Side-chain choices in a minibinder for DOPA 4,5-dioxygenase

The target is DOPA 4,5-dioxygenase from Burkholderiales: MNATDTRTIADWHAHVYFDAVTRDAAWQLRQVIEARFASELQSGALRLGRFHERPVGPHPMWSFQLGFGAGLLTPMLAWLALNHGALDVFMHPNTGDALVDHRDSAVWIGRSHVLVLDRLIA

The starting design is a 65-residue minibinder: QRPRTAAEIIEEYARLVPVPSLDDYEDAVDNAEYEVGARGIHVDDEVRALARRTLWRARLAYLRR

Modelled complex:
Amino acid sequence: MNATDTRTIADWHAHVYFDAVTRDAAWQLRQVIEARFASELQSGALRLGRFHERPVGPHPMWSFQLGFGAGLLTPMLAWLALNHGALDVFMHPNTGDALVDHRDSAVWIGRSHVLVLDRLIA
Amino acid sequence: QRPRTAAEIIEEYARLVPVPSLDDYEDAVDNAEYEVGARGIHVDDEVRALARRTLWRARLAYLRR
């Protein structure tokens, strides 16, 4: 077994999952994230994606995305672990190999979900 | 093998999806942008504009069928 160098990770994405029932909770969590990480959003160290009220990419539910580099991984993981509430979060690195990143390198906060991986172009 | 550009990823996606309605267009744009981000390319305004233009052309081609 040869360990993969973590310096191959270009950035990280976290996807906050929700649906029609949990939409308002997800919107609230999004606002709390905006307040807590305001300086990081302003600097571009944290990027906040669109609030998708439909499935996008391989995601089986509605979601919104957080994008960030290694410098925010620890604070982001720690904050989400304590504050995700009833919402589930899918985190993954971006290494350039989308299938491996989503299938093999997944980190779940809360419950895990089955991804629709065949929607990824490989 | 060199990494694909955002343009190449979006064009590849556009060839795979039908875009018969405005709702399908919006879904396709979101999904094309997702494919770019999943390859480690930052999805900025330039990439988003490229996705919109590319998928709009795909829609026009579909409607001419």
């Amino acid at each position: 077994m040869n360990a993969t160098d973590t310096r191959t990770i270009a950035d990280w994405h976290a996807h906050v999952y929700f649906d029609a029932v949990t939409r308002d909770a997800a919107w609230q969590l999004r606002q709390v994230i905006e307040a807590r990480f305001a300086s990081e959003l302003q600097s571009g160290a944290l990027r906040l994606g669109r609030f998708h009220e439909r499935p996008v990419g391989p995601h089986p539910m509605w979601s919104f995305q957080l994008g960030f580099g290694a410098g925010l991984l620890t604070p982001m993981l720690a904050w989400l672990a304590l504050n995700h509430g009833a919402l589930d979060v899918f985190m993954h690195p971006n290494t350039g190999d989308a299938l491996v990143d989503h299938r093999d390198s997944a980190v779940w906060i809360g419950r895990s979900h089955v991804l629709v991986l065949d929607r990824l172009i490989a | 093998q060199r990494p694909r550009t955002a343009a190449e990823i979006i064009e590849e996606y556009a060839r795979l999806v039908p875009v018969p309605s405005l709702d399908d267009y919006e879904d396709a744009v979101d999904n094309a942008e997702y494919e770019v981000g999943a390859r480690g390319i930052h999805v900025d305004d330039e990439v988003r504009a490229l996705a919109r233009r590319t998928l709009w052309r795909a829609r026009l081609a579909y409607l001419r069928r």

The binder lays its second helix across a site made largely of loops. On one side the target offers the positively charged R47, R50 and R54, and on another its nonpolar tail, L120, I121 and A122. A histidine-rich pocket includes target H15, H59 and H102, with H13 and Q65 nearby. All structures and binding effects here are computed, and none has been tested experimentally. Each round makes substitutions in the incumbent, the best design so far.

Round 1. The binder changes E to H at position 12 and Y to W at position 34. E12 rests against target I121, while Y34 fills the pocket and hydrogen bonds to target H59 and H102. The pair is predicted to weaken binding greatly, so the starting design stays. No reliable pose emerges. Tryptophan may be too bulky for the pocket, though the two effects cannot be separated.

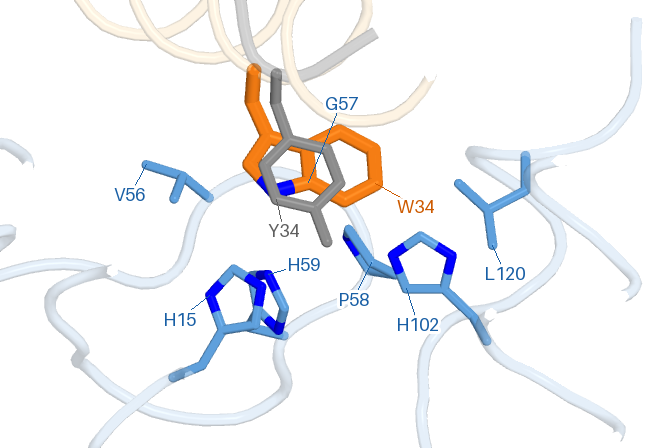
Y to W at position 34 near target H15, H59, H102 and L120, with the old side chain gray, the new one orange and target residues blue. In every panel, a dashed line is a polar contact in that particular model; the text follows the consensus of the predictions, so the two can differ.

Round 2. G becomes S at position 37, and R becomes E at position 48. G37 grazes target H13 and N94, and R48, on the third helix, has no lasting partner. These substitutions make predicted binding stronger, and both enter the incumbent. S37 hydrogen bonds to target Q65 and E48 forms a salt bridge with target R50, while binder E12 leaves target I121. Either new polar contact could account for the gain.

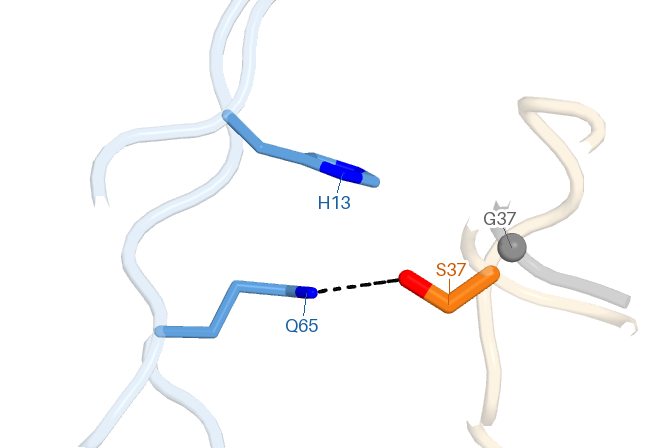
G to S at position 37, beside target H13 and Q65.

Round 3. E to Y at position 48 replaces the glutamate paired with target R50. Relative to the incumbent, this variant is predicted to bind about the same, and it is not kept. Y48 lies against R50, which also loses its salt bridge to binder D30. Packing a ring on the arginine may offset the lost charge pairing.

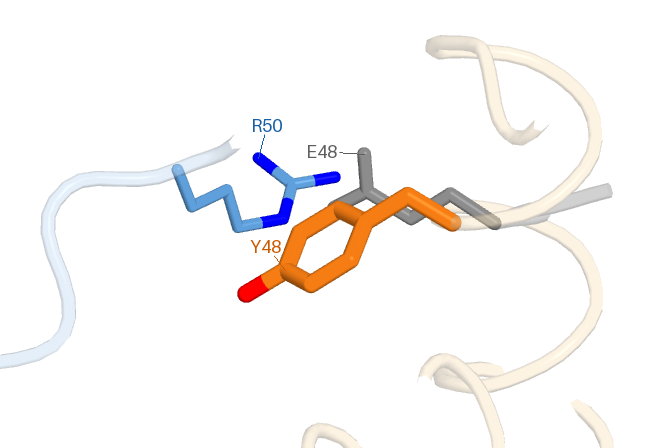
E to Y at position 48, beside target R50.

Round 4. Y becomes H at position 13, and Y becomes V at position 34. Y13, on the first helix, touches target I121, and Y34 now hydrogen bonds to target H15, H59 and H102. So altered, the binder is expected to engage the target far less readily, and the incumbent stands. The variant cannot be placed with confidence. Valine probably cannot reach the histidines, although H13 in the binder may also contribute.

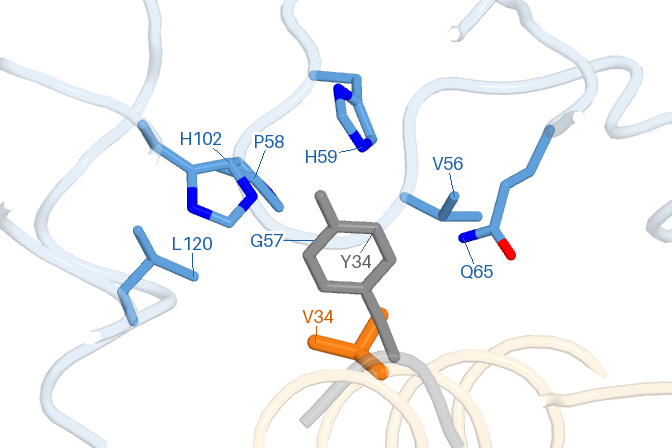
Y to V at position 34, among target P58, H59, H102 and L120.

Round 5. Y to N at position 34 changes the pocket tyrosine alone. Were the binder to take this on, the predicted result would be a large loss of binding, so Y34 stays. The bound arrangement is uncertain. Polarity alone seems insufficient, since asparagine lacks the ring that packs in the pocket and carries a hydroxyl to the histidines.

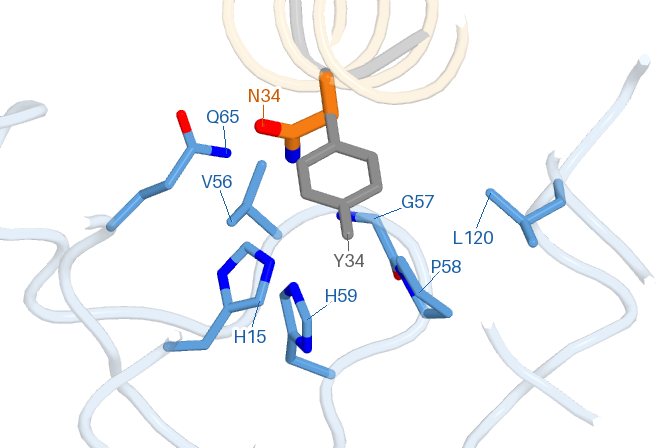
Y to N at position 34, laid onto the incumbent's pose near target H15, P58, H59 and L120.

Round 6. D becomes Y at position 27, and A becomes V at position 38. D27 forms a salt bridge with target R54, and A38 lightly brushes target N94, A98 and H102. When the pair is modeled, the complex is strongly destabilized, and neither is kept. No dependable pose is found. Both side chains grow, so crowding at either place is plausible.

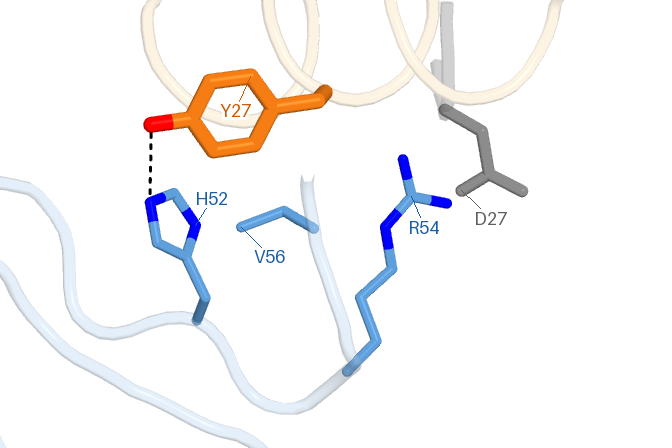
D to Y at position 27, near target H52, R54 and V56.

Round 7. S to Q at position 37 lengthens the side chain that hydrogen bonds to target Q65. The substitution sharply weakens predicted binding and is dropped. There is no trustworthy pose to inspect, but glutamine may be too long for the space that serine occupies.

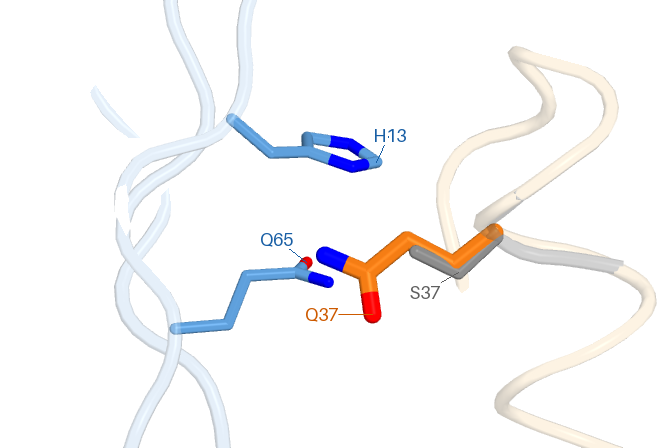
S to Q at position 37, laid onto the incumbent's pose beside target H13 and Q65.

Round 8. E to L at position 35 replaces a residue that lies against target L120 and I121 and hydrogen bonds to the I121 backbone. This makes computed binding weaker, so E35 stays. Leucine keeps only the L120 contact. The tail has nonpolar side chains, but its backbone apparently favors a polar partner.

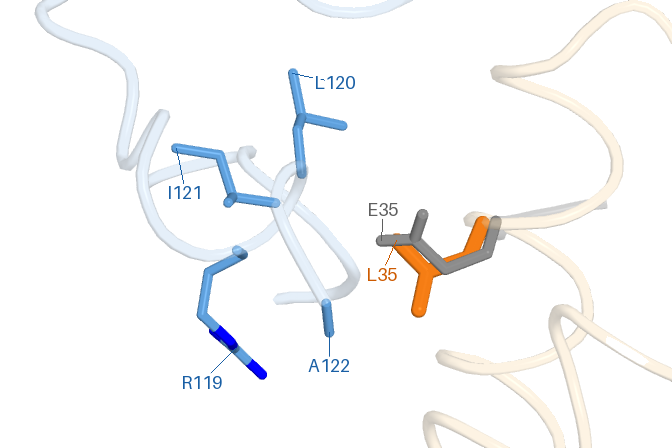
E to L at position 35, beside target R119 through A122.

Round 9. D becomes Y at position 30, and S becomes L at position 37. D30 pairs with target R50 and R54, and S37 with target Q65. Relative to the incumbent, the variant is predicted to bind worse and is set aside. The binder shifts: Y30 meets target H52 and V56 and hydrogen bonds to H59 and Q65, while L37 touches target A98. Binder D23 and D24 pick up target R50 and R54, but binder E33 loses R50, and binder Y13 and L16 leave target I121. The new contacts apparently do not repay those lost.

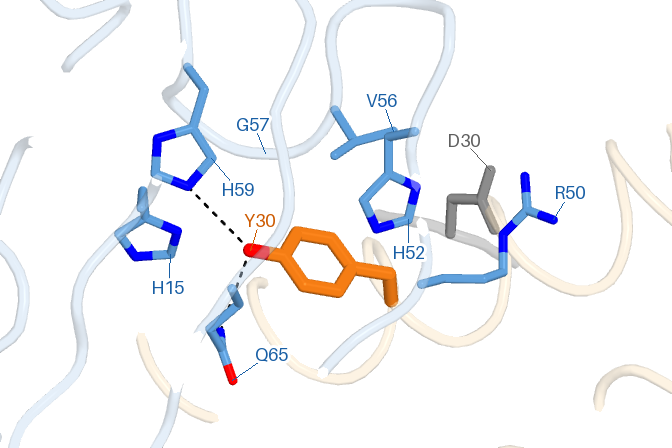
D to Y at position 30, near target R50, H52, V56, H59 and Q65.

Round 10. N becomes T at position 31, and S becomes D at position 37. N31 hydrogen bonds to the backbone of target G57, and S37 to target Q65. Carrying both, the binder is expected to bind much less readily, and the incumbent holds. No convincing pose results. Threonine may fall short of G57, or aspartate may bury a charge in a tight space.

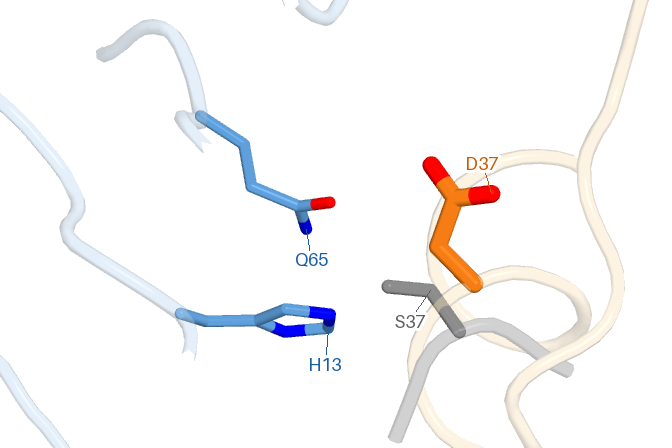
S to D at position 37, beside target H13 and Q65.

Round 11. D to V at position 30 accompanies E to L at position 35. D30 bridges target R50 and R54, while E35 holds the target's tail. Adopting both would bring a large predicted loss of binding, so neither advances. V30 touches target V56, L35 touches target L120 and A122, and binder L16 leaves target I121. The loss exceeds that with L35 alone, suggesting that the salt bridges of D30 matter.

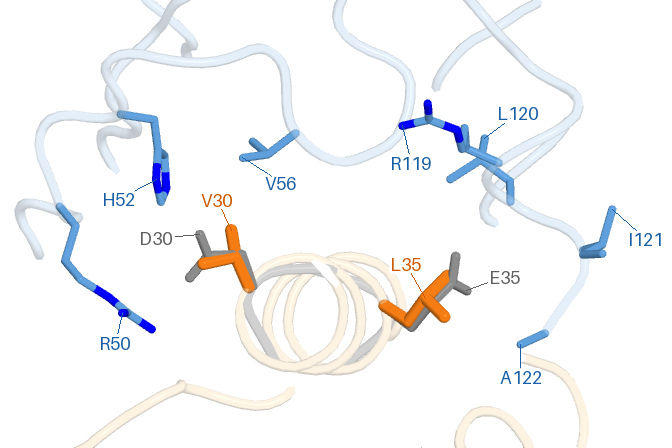
D to V at position 30 and E to L at position 35, with target R50, H52, V56 and R119 through A122.

Round 12. R becomes I at position 39, and G becomes Y at position 40. R39 just reaches target A122, and G40, in the loop after the second helix, has no stable contact. In the model the complex is greatly destabilized, and the pair is discarded. With no reliable pose, contacts do not explain this, though the loop may need glycine's flexibility.

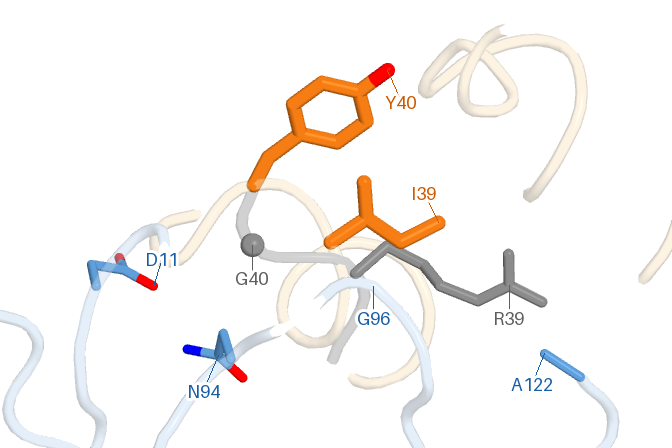
R to I at position 39 and G to Y at position 40, laid onto the incumbent's pose near target D11, N94, G96 and A122.

Round 13. S to H at position 37 and E to A at position 48 replace partners of target Q65 and R50, respectively. Together they severely weaken predicted binding and are not retained. The pose is unresolved. Since round 3 tolerates losing E48, histidine's bulk is the likelier cause, although it is not tested alone.

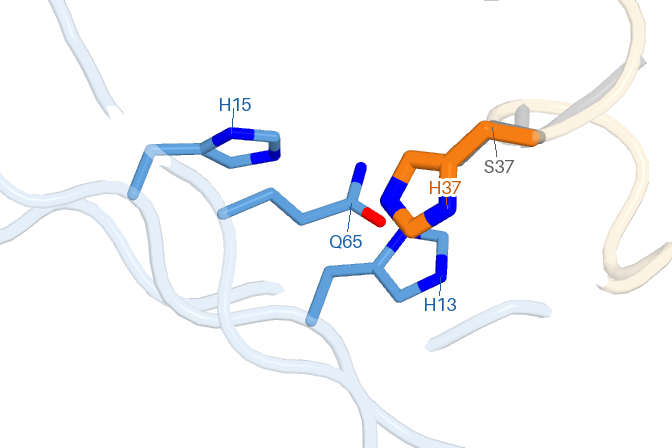
S to H at position 37, laid onto the incumbent's pose near target H13, H15 and Q65.

Round 14. E to R at position 26 reverses the charge of a residue whose backbone hydrogen bonds to target R54. This makes modeled binding far weaker, so E26 remains. The variant has no well-defined placement. Arginine could supply the same backbone bond, which points to the side chain, perhaps through repulsion from R54.

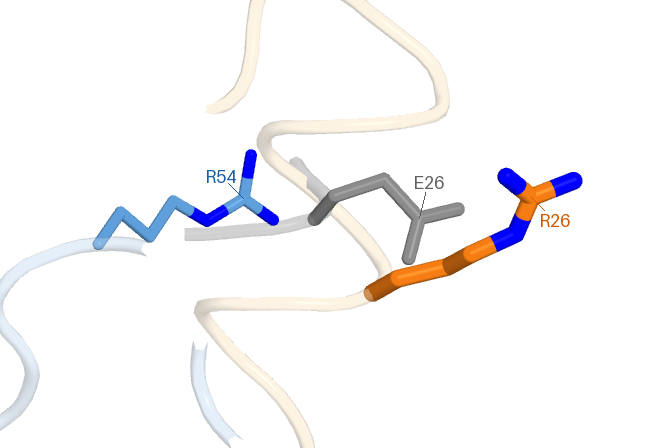
E to R at position 26, beside target R54.

Round 15. E becomes I at position 35, and R becomes M at position 39. E35 engages target L120 and I121, and R39 skims target A122. Relative to the incumbent, the variant is predicted to bind far worse and is dropped. I35 touches only target A122, and M39 grazes target G96 and A98. Binder Y13 and L16 lose target I121, and S37 loses target Q65. As in round 8, removing the hydrogen bond to the tail probably contributes.

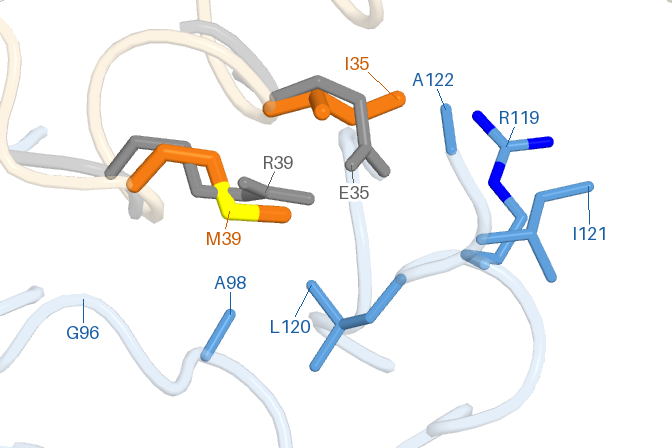
E to I at position 35 and R to M at position 39, near target G96, A98 and R119 through A122.

Round 16. E becomes S at position 12, and D becomes A at position 27. E12 has no persistent contact in the incumbent, while D27 lies against target R54 in a salt bridge. When these are modeled, the complex is stabilized, and both join the incumbent. S12 brushes target A122, and A27 still rests on R54. The contacts do not explain the gain, although alanine may favor the helix while binder D30 continues to pair with R54.

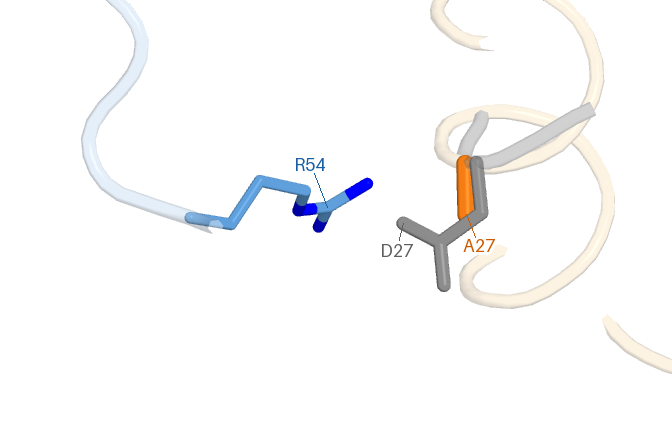
D to A at position 27, beside target R54.

Round 17. S to T at position 37 adds a methyl group to the partner of target Q65. The substitution improves predicted binding and is kept. T37 preserves the hydrogen bond, and its methyl may fill a little spare room. The gain comes despite binder R52 now approaching the like-charged target R50.

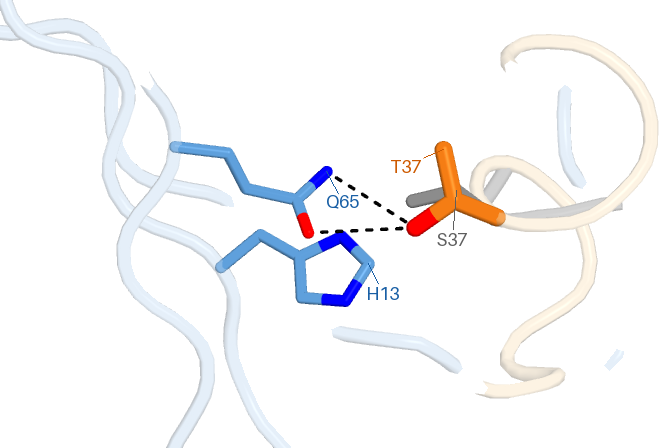
S to T at position 37, beside target H13 and Q65.

The best design overall carries S12, A27, T37 and E48, and is predicted to bind far better than the start, with a confidently modeled interface: QRPRTAAEIIESYARLVPVPSLDDYEAAVDNAEYEVTARGIHVDDEVEALARRTLWRARLAYLRR

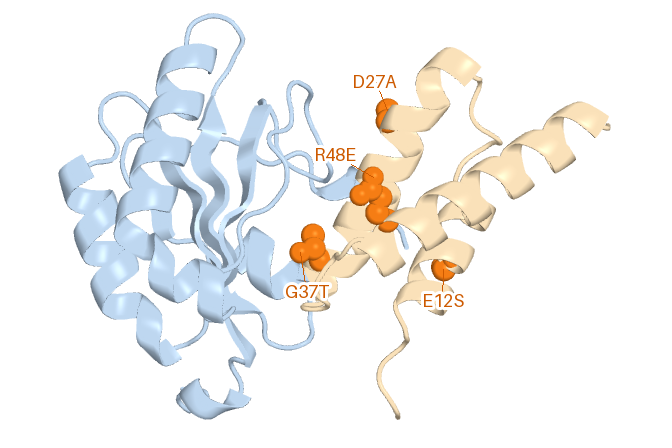
The final complex, with the target pale blue, the binder pale orange and side chains that differ from the start as orange spheres.

For this target, the predictions favor an interface carried by the binder's second helix. Position 34 calls for tyrosine, with a ring to pack in the pocket and a hydroxyl to reach target H15, H59 and H102. Position 37 suits a small hydroxyl-bearing residue facing target Q65, with threonine ahead of serine. Glutamate at 35 holds the backbone of the target's tail, while binder Y13 and L16 cover target I121 and binder N31 bonds to target G57.

Near target R50 and R54, the models favor acidic residues at binder positions 26 and 30, accompanied by E33. Not every salt bridge appears necessary, since position 27 accepts alanine and position 48 does about as well with tyrosine as with glutamate. The predictions argue against replacing Y34, placing larger or charged side chains at 37, making 30 or 35 nonpolar, or putting a positive charge at 26. Extra bulk at 27, 38 or 40 also looks risky, though that evidence comes only from paired substitutions.